Target, a type I restriction modification DNA specificity domain-containing protein from Bacillota (possibly a single domain of it): MALCIIKSVMELGLQFVLTPERYNPKRRMDISDDDGVLLSDIISLSDNTITMKNASGVECYQINTSDAMGGYLKIPQQKVILNSNKKILQQGDVIISRLRPYLRQVAYVDIEKKDGLLVASTEFYVMRSRNNKSIAFLVPFLLSDVVQNVFVNSVEGSQHPRFKEDDLLNLVVPRSIFDARDSISKKIVNAIQNYRIYENGIIEETSQVNAIFSQQKK

Starting design, a 68-residue minibinder: SDEADTLVFLDKNDDGKTSLALVLAKKEKTARRVARRLAKAFEEAGEEMEFTVVKSGKHWLAQFKRLN

Here is the predicted structure of the unmutated complex.
Amino acid sequence: MALCIIKSVMELGLQFVLTPERYNPKRRMDISDDDGVLLSDIISLSDNTITMKNASGVECYQINTSDAMGGYLKIPQQKVILNSNKKILQQGDVIISRLRPYLRQVAYVDIEKKDGLLVASTEFYVMRSRNNKSIAFLVPFLLSDVVQNVFVNSVEGSQHPRFKEDDLLNLVVPRSIFDARDSISKKIVNAIQNYRIYENGIIEETSQVNAIFSQQKK
Amino acid sequence: SDEADTLVFLDKNDDGKTSLALVLAKKEKTARRVARRLAKAFEEAGEEMEFTVVKSGKHWLAQFKRLN
Repeated sequence: MALCIIKSVMELGLQFVLTPERYNPKRRMDISDDDGVLLSDIISLSDNTITMKNASGVECYQINTSDAMGGYLKIPQQKVILNSNKKILQQGDVIISRLRPYLRQVAYVDIEKKDGLLVASTEFYVMRSRNNKSIAFLVPFLLSDVVQNVFVNSVEGSQHPRFKEDDLLNLVVPRSIFDARDSISKKIVNAIQNYRIYENGIIEETSQVNAIFSQQKK
Repeated sequence: SDEADTLVFLDKNDDGKTSLALVLAKKEKTARRVARRLAKAFEEAGEEMEFTVVKSGKHWLAQFKRLN
């Protein structure tokens, strides 16, 4: 949880950095080497939220659910004024929309924006690694038939089907996948980088052709 | 005051290392002043952090990045 206290900011300069409450009372005792690894032991859900009440007028790169495209994150070209409450993203996060899981709105946040905040719809669960190891391997895990069937069977509501935090956090990563997580993560990061090269190449050459046509338009 | 409208987001990983640190303030001087106080606190806690300040609409954003 983010800390938003003016007096707290002044006092932080005294001696100590405040530690956000990291709460997981069951993390510790229930993991079995034979059964795999509970997802909530690999990641925590981040809810660092900026709000219209306290950040009206801030300009951000804003991610909608449709910008999460089966592992790839389409990042807006321009910052826009905050239009609703949003969750702050960090490079290395994995996000999944709780809404309509069959749309597979899953993404790895591979890009760091140094000139502004990257923020996302509150429909996203934002998964952050509990340590410094990459969690990009969760992309194919969350897209897998097994996990997608769990979400389909967990949703409530016919028009706006949503699954709950516990439906996500209680997932078990099989031992074989967990043991291979660094290799899988590297492959996912590489795949995303290759897709960005493909997309940028098409955009760039199309822009050049459009410029040629504009010069010939008479 | 400007400090009353200033937002600070801080979060940590399980290992106690800072995973998120940023400041949103209405004025550049305020964002820089608050960020410098945070930077000093990080240094005293043994965390090597740097920050950059950019304008973000009606706000100024200071974002911290871990050096180590």

The site consisted mostly of target loops. In the starting design, the binder's four strands met target Asn48 to Ile50, Asn54 to Glu59, Ile88, Gln90 and Lys113 to Leu117. Near the end of its first strand, the binder also reached target Pro20, Arg22 and Arg130. All structures and outcomes here were predicted by a model, and none was tested by experiment. Each mutant was made from, and compared with, the best design up to that point, called the parent sequence.

## Mutant 1: position 37

Phenylalanine was put in place of binder Arg37, a helix residue with no steady target contact. Predicted binding was essentially unchanged, and the parent sequence was kept. The pose shifted, but the ring found no lasting partner either, which probably explained why losing the charge mattered so little.

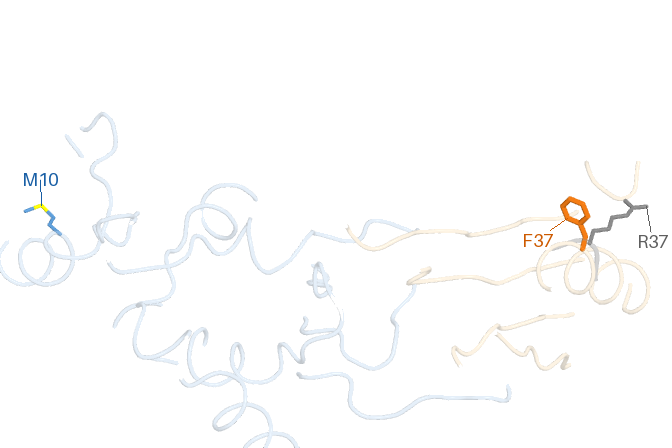
Phenylalanine in place of Arg37 near target Met10, with the old side chain gray, the new one orange and the target's residues blue. Throughout, dashed lines are the polar contacts of just the one model drawn; a bond that most other predictions lack is treated as absent in the text.

## Mutant 2: position 57

Alanine went in place of binder Gly57, which grazed target Gly57 and Glu59 from the loop between strands 3 and 4. Predicted binding was sharply reduced, and the mutation was dropped. The model could no longer place the binder with confidence. Glycine allows backbone angles that other residues resist, so even a methyl group may have strained this turn, whose flanking residues hydrogen-bonded to the target backbone.

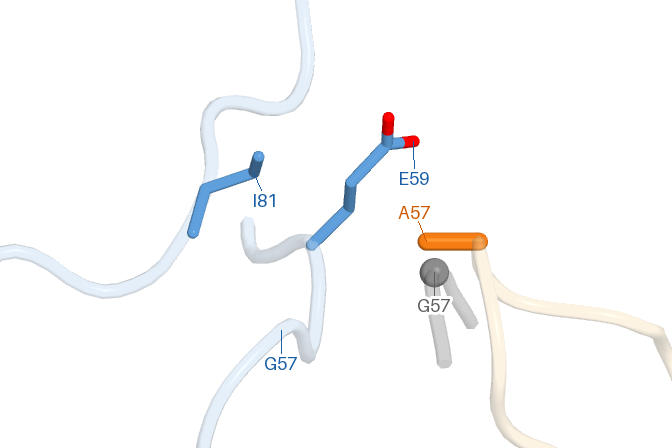
Alanine in place of binder Gly57, with target Gly57, Glu59 and Ile81.

## Mutant 3: position 9

This mutant had leucine in place of binder Phe9, a first-strand residue resting against target Thr49, Ile50 and Ile88. By the model it was less likely to bind, and it was discarded. Leucine only brushed Thr49 and Ile88. The shifted binder gained contacts with target Asn48 and Leu12 but lost its backbone hydrogen bond to Arg130 and some packing on Ile88 and Leu117. The smaller side chain apparently underfilled this largely hydrophobic patch.

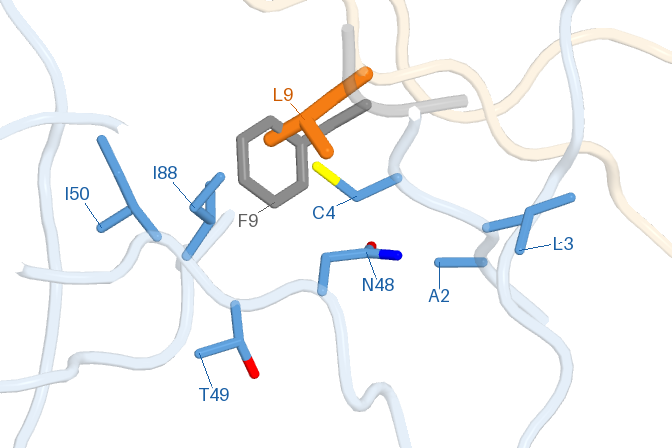
Leucine in place of Phe9, with target residues including Thr49, Ile50 and Ile88.

## Mutant 4: positions 8 and 63

The binder received alanine in place of Val8 and asparagine in place of Gln63. Val8, on strand 1, had lightly touched target Leu3, Cys4 and Val9, while Gln63, on strand 4, hydrogen-bonded to the backbone of target Lys113. The pair was predicted to destabilize the complex severely and was not kept. No reliable pose emerged. Alanine may have weakened the strand, or asparagine may have fallen short of Lys113, but the effects could not be separated.

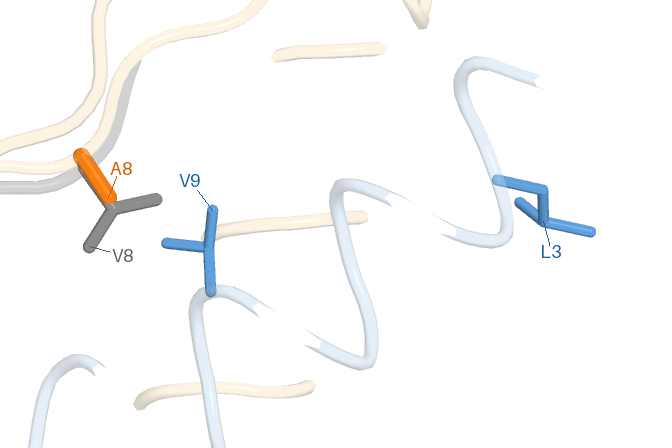
Alanine in place of Val8, with target Leu3 and Val9.

## Mutant 5: position 37

Lysine was tried in place of binder Arg37, which had no stable partner on the target. The model rated binding about the same, so the parent sequence stayed. Although the pose moved, lysine also remained unengaged, as might be expected outside the interface.

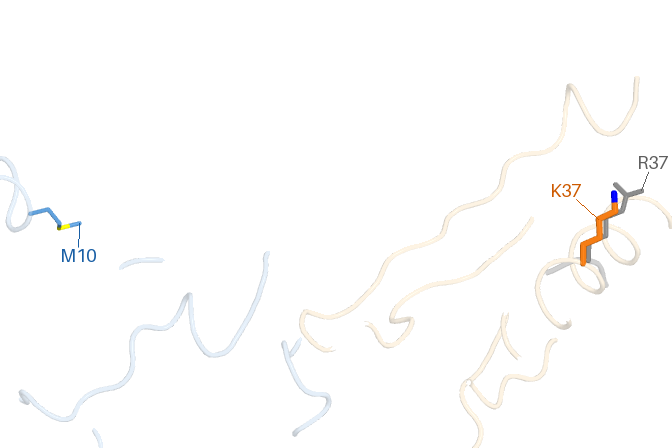
Lysine in place of Arg37, near target Met10.

## Mutant 6: position 20

Phenylalanine was placed on strand 2 in place of binder Leu20, which lay against target Asn48 and Gln90. Predicted binding improved, and this became the parent sequence. The ring kept those contacts and also reached target Ile88. As the pose adjusted, binder Asp11 gained a hydrogen bond to target Asn48 and a salt bridge to Arg128, while binder Leu24 left target Leu117. Both the extra hydrophobic packing and the new polar links may have contributed.

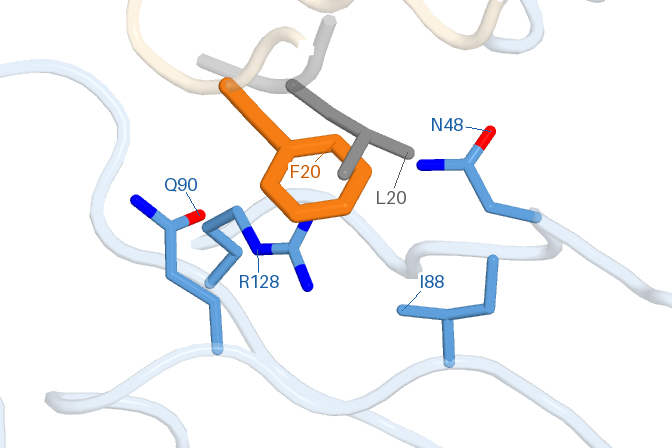
Phenylalanine in place of Leu20, with target Asn48, Ile88, Gln90 and Arg128.

## Mutant 7: position 10

Proline went in place of binder Leu10, a strand 1 residue without a steady target contact in this parent sequence. The mutant was far less likely to bind, by the model, and was set aside. It had no dependable docked position. Proline lacks a backbone amide hydrogen and fits poorly in strands, so it probably distorted the segment carrying binder Phe9 and Asp11.

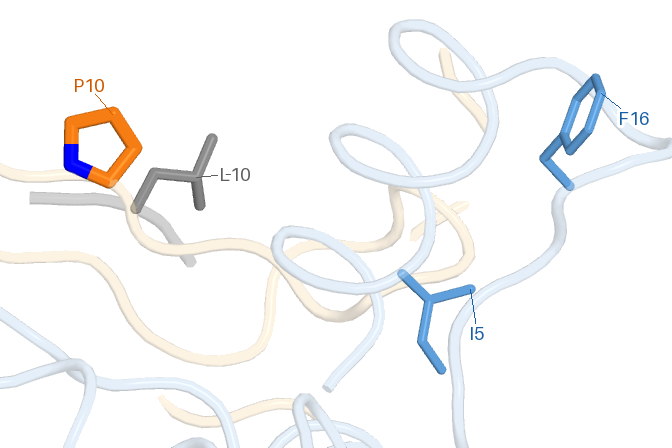
Proline in place of Leu10, with target Ile5 and Phe16.

## Mutant 8: position 37

Tyrosine was put in place of binder Arg37, which now just grazed target Leu12. Predicted binding held about level, and the mutation was not adopted. The ring did settle against target Val9, but this peripheral contact seemed to add little.

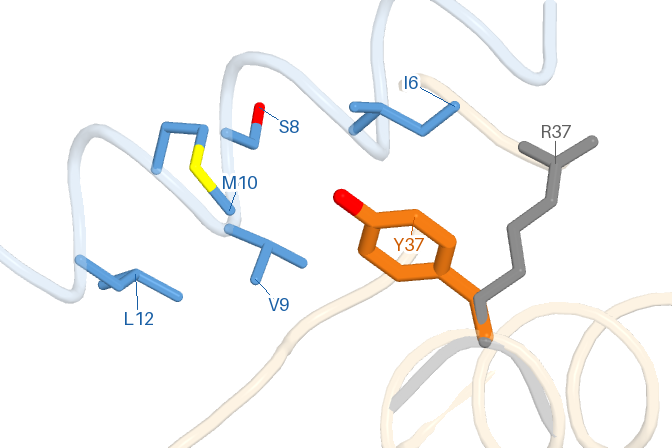
Tyrosine in place of Arg37, with target residues including Val9 and Leu12.

## Mutant 9: position 14

This mutant carried glutamate in place of binder Asp14, a loop residue that held target Arg130 through packing, a backbone hydrogen bond and a salt bridge. Predicted binding was reduced, so aspartate was retained. Glutamate kept the packing and backbone bond but lost the salt bridge. In the shifted pose, binder Asn13 let go of target Arg130 and Asn132, and binder Gln63 lost its bond to target Lys113. The charge was the same, so the extra length had probably misplaced the carboxylate.

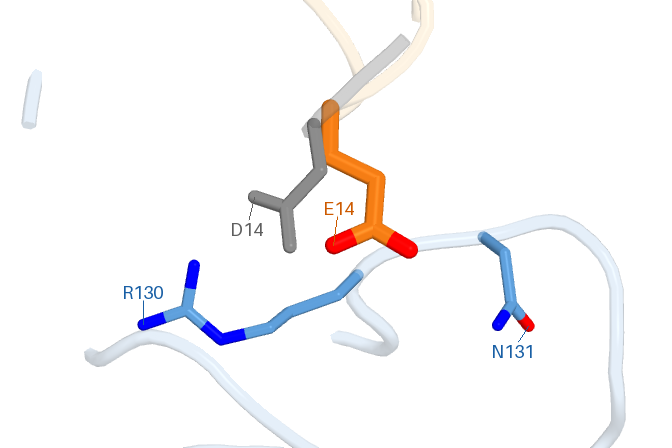
Glutamate in place of Asp14, with target Arg130 and Asn131.

## Mutant 10: position 59

Phenylalanine was introduced in place of binder His59, which sat on strand 4 against target Ala55 and Val58. The mutation was predicted to stabilize the complex and was carried forward. The new ring covered the same residues plus target Gly57, though the accompanying shift took binder Phe20 off target Asn48. A nonpolar ring plausibly matched these small, nonpolar residues better than histidine had.

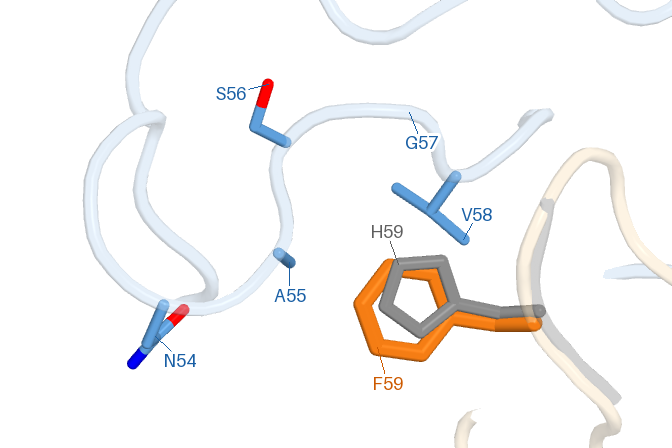
Phenylalanine in place of His59, beside target Asn54 to Val58.

## Mutant 11: position 20

Leucine was restored in place of binder Phe20, which by then contacted target Ile88 and Gln90. Predicted binding hardly changed, and phenylalanine stayed. Leucine touched target Asn48 and Gln90. The pose shifted, binder Leu24 gained target Ile50, binder Phe9 left Asn48, and the salt bridge from binder Asp11 to target Arg128 disappeared. These changes may have balanced out, and the earlier advantage of Phe20 was no longer evident with Phe59 present.

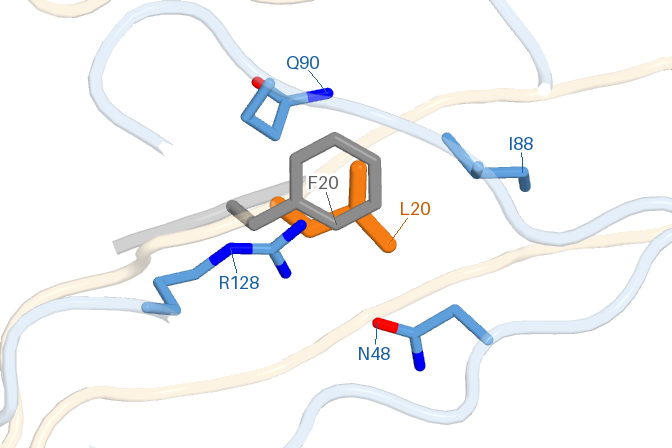
Leucine in place of Phe20, with target Asn48, Ile88, Gln90 and Arg128.

## Mutant 12: positions 4 and 12

The binder took lysine in place of loop residue Ala4 and phenylalanine in place of Lys12 on strand 1. Neither old residue had a steady target contact. The model found the mutant less likely to bind, and both mutations were dropped. Lys4 skimmed target Gln15, and Phe12 lay against target Ala2, Ile5 and Ile6. The shifted binder gained further contacts with target Ile5 and Leu12, while its Leu22 lost target Ile88. Packing on the target's N-terminal segment may have come at the main site's expense, though neither mutation could be singled out.

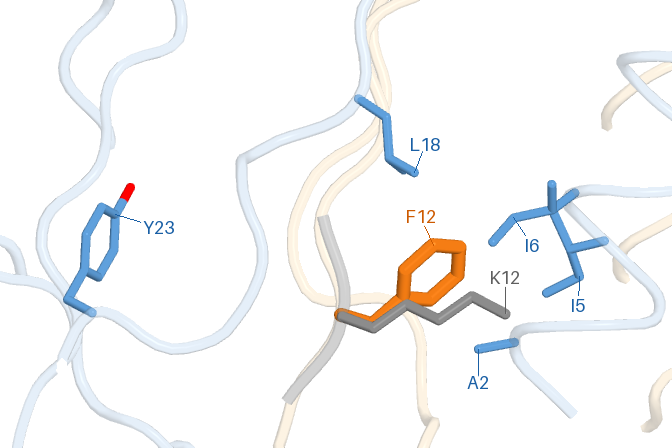
Phenylalanine in place of Lys12, with target residues including Ala2, Ile5 and Ile6.

## Mutant 13: positions 4 and 37

Aspartate in place of binder Ala4 was combined with lysine in place of binder Arg37, both at positions lacking regular contact with the target. Predicted binding was about unchanged, and the parent sequence stood. Neither new side chain engaged the target, which probably accounted for the tolerance.

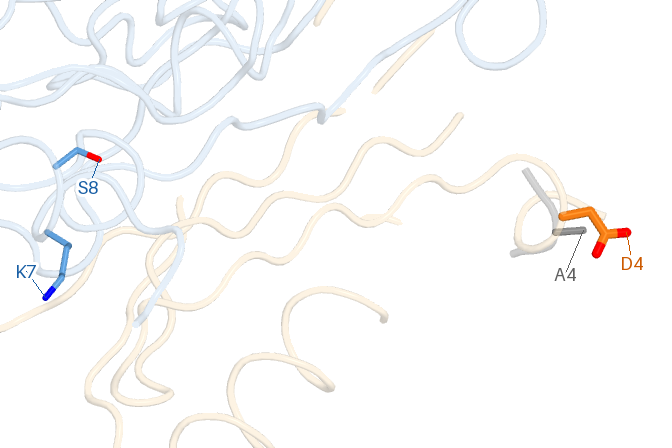
Aspartate in place of Ala4, with target Lys7 and Ser8.

## Mutant 14: positions 8 and 24

This mutant had threonine in place of binder Val8 and glycine in place of binder Leu24. Val8 had no steady contact, while Leu24, on strand 2, leaned on target Val58 and Leu117. Predicted binding fell, and the pair was rejected. Neither new residue held the target. Binder Ser56 and Gln63 added contacts, but binder Leu22, Phe59 and Leu61 lost target Ile88, Gly57 and Gly116, respectively. Removing the leucine side chain was the likelier cause, although it was not tested alone.

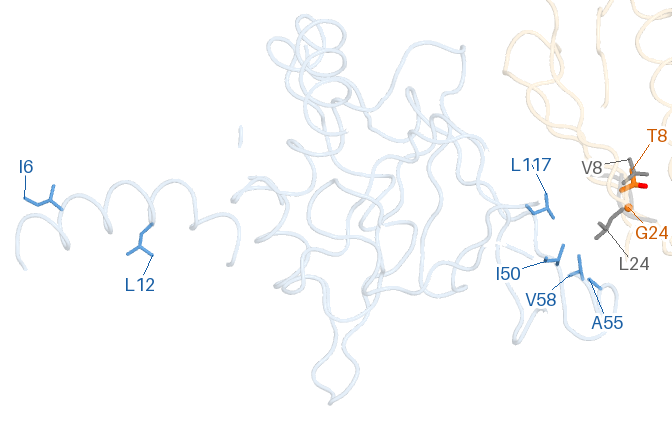
Glycine in place of Leu24 and threonine in place of Val8, with target residues including Val58 and Leu117.

## Mutant 15: position 59

Glutamine went in place of binder Phe59, which covered target Ala55, Gly57 and Val58. The change was predicted to destabilize the complex, so phenylalanine remained. Glutamine hydrogen-bonded to the backbone of target Ser56 but kept packing only against Val58. In the altered pose, binder Ser56 gained a bond to the backbone of target Glu59, and binder Leu22 lost target Leu117. Together with the histidine result, this suggested that nonpolar coverage was worth more here than hydrogen bonding.

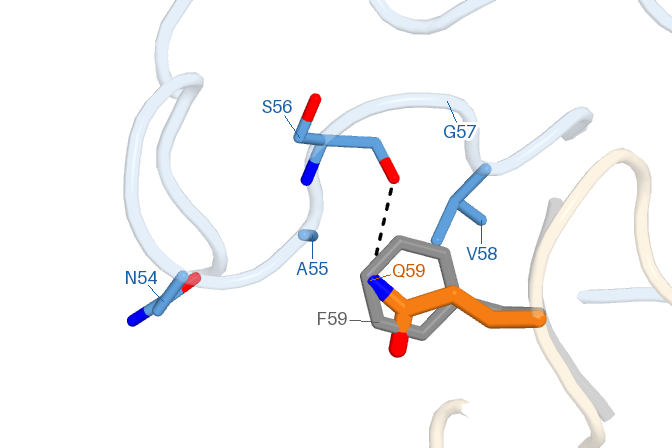
Glutamine in place of Phe59, beside target Asn54 to Val58.

## Mutant 16: positions 22 and 38

The mutations were valine in place of binder Leu22 and tyrosine in place of binder Leu38. Leu22, on strand 2, touched target Ile88 and Leu117, while Leu38, in the helix, had no steady target contact. By the model this mutant was more likely to bind, and it became the parent sequence. Val22 retained only Leu117 and Tyr38 stayed off the target, so the contacts did not explain the gain. Valine's preference for strands or tyrosine's packing within the binder might have helped, but neither mutation was isolated.

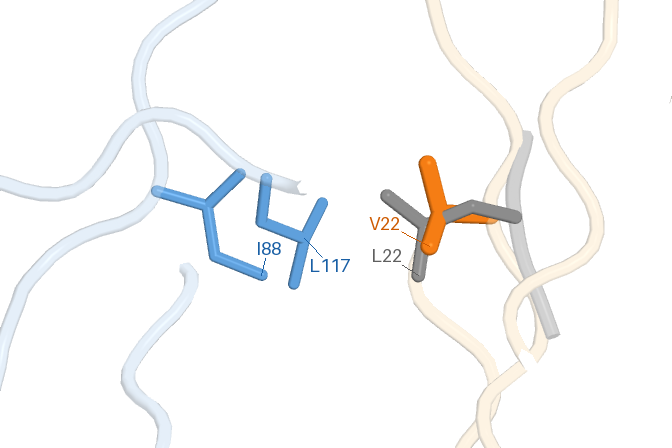
Valine in place of Leu22, with target Ile88 and Leu117.

## Mutant 17: position 63

Tyrosine was tried in place of binder Gln63, the hydrogen-bond partner of the target Lys113 backbone. Predicted binding was reduced, and glutamine was kept. The ring lay against target Leu117 instead, and binder Leu24 picked up target Val58. The added packing apparently did not make up for the lost hydrogen bond.

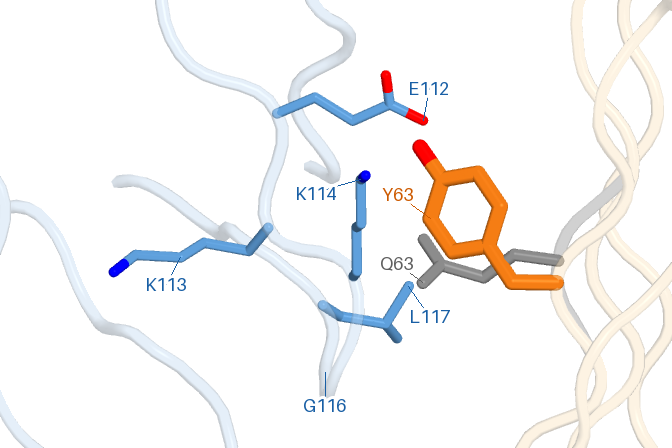
Tyrosine in place of Gln63, with target residues including Lys113 and Leu117.

## Mutant 18: position 57

Aspartate was put in place of binder Gly57, still in slight contact with target Gly57 and Glu59. The mutation was predicted to destabilize the complex strongly and was discarded. Aspartate pressed against target Glu59, bringing like charges together. Binder Asp11 and Asn13 lost target Asn48 and Asn131, respectively, and binder Leu24 traded target Leu117 for Val58. Repulsion may have contributed, but neutral alanine had also fared very poorly, so the turn more likely needed glycine's small size or backbone freedom.

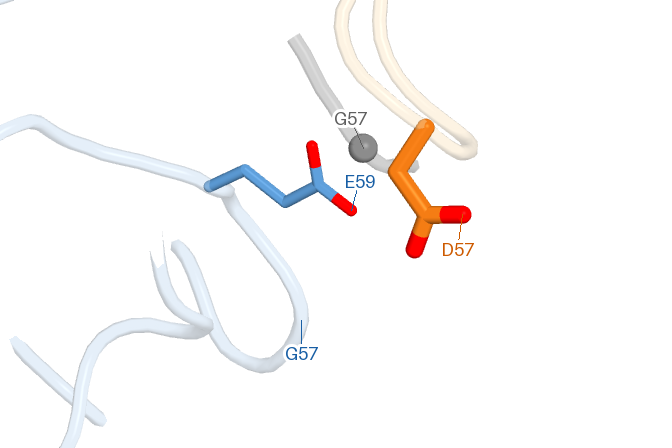
Aspartate in place of binder Gly57, with target Gly57 and Glu59.

## The resulting design

The best design overall was mutant 16: SDEADTLVFLDKNDDGKTSFAVVLAKKEKTARRVARRYAKAFEEAGEEMEFTVVKSGKFWLAQFKRLN

It differed from the start by Phe20, Val22, Tyr38 and Phe59. Its predicted binding was much improved over the starting design, and its interface was modelled with confidence.

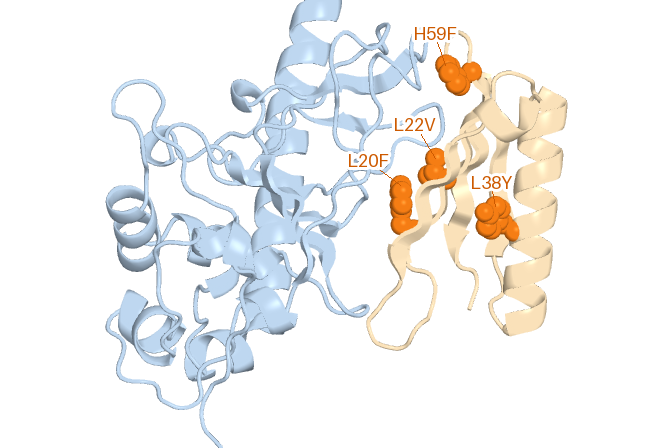
The whole final complex, with the target pale blue, the binder pale orange and the side chains that differ from the start as orange spheres.

## What the target wanted from a binder

The predictions favored a hydrophobic strand face with aromatic rings at binder position 9, over target Thr49, Ile50 and Ile88, and at position 59, over target Ala55, Gly57 and Val58. Position 20, beside target Ile88 and Gln90, suited phenylalanine, though leucine did about as well once Phe59 was present. Aliphatic side chains at binder positions 22, 24 and 61 covered target Leu117, with Val22 supported only in combination with Tyr38.

Around that face, the model favored polar groups of the right reach: binder Asp14 for target Arg130 and binder Gln63 for the target Lys113 backbone. Binder Asp11 met target Asn48 and Arg128, but was never varied. Glycine was strongly preferred at binder position 57, between the residues that bonded to the backbone of target Glu59 and Gly57.

The predictions argued against a side chain at position 57, proline at 10, a smaller residue at 9, a longer acid at 14, polar residues at 59, tyrosine at 63 and, less certainly, glycine at 24. Position 37 tolerated every substitution tried, and added packing on the target's N-terminal segment brought no predicted benefit.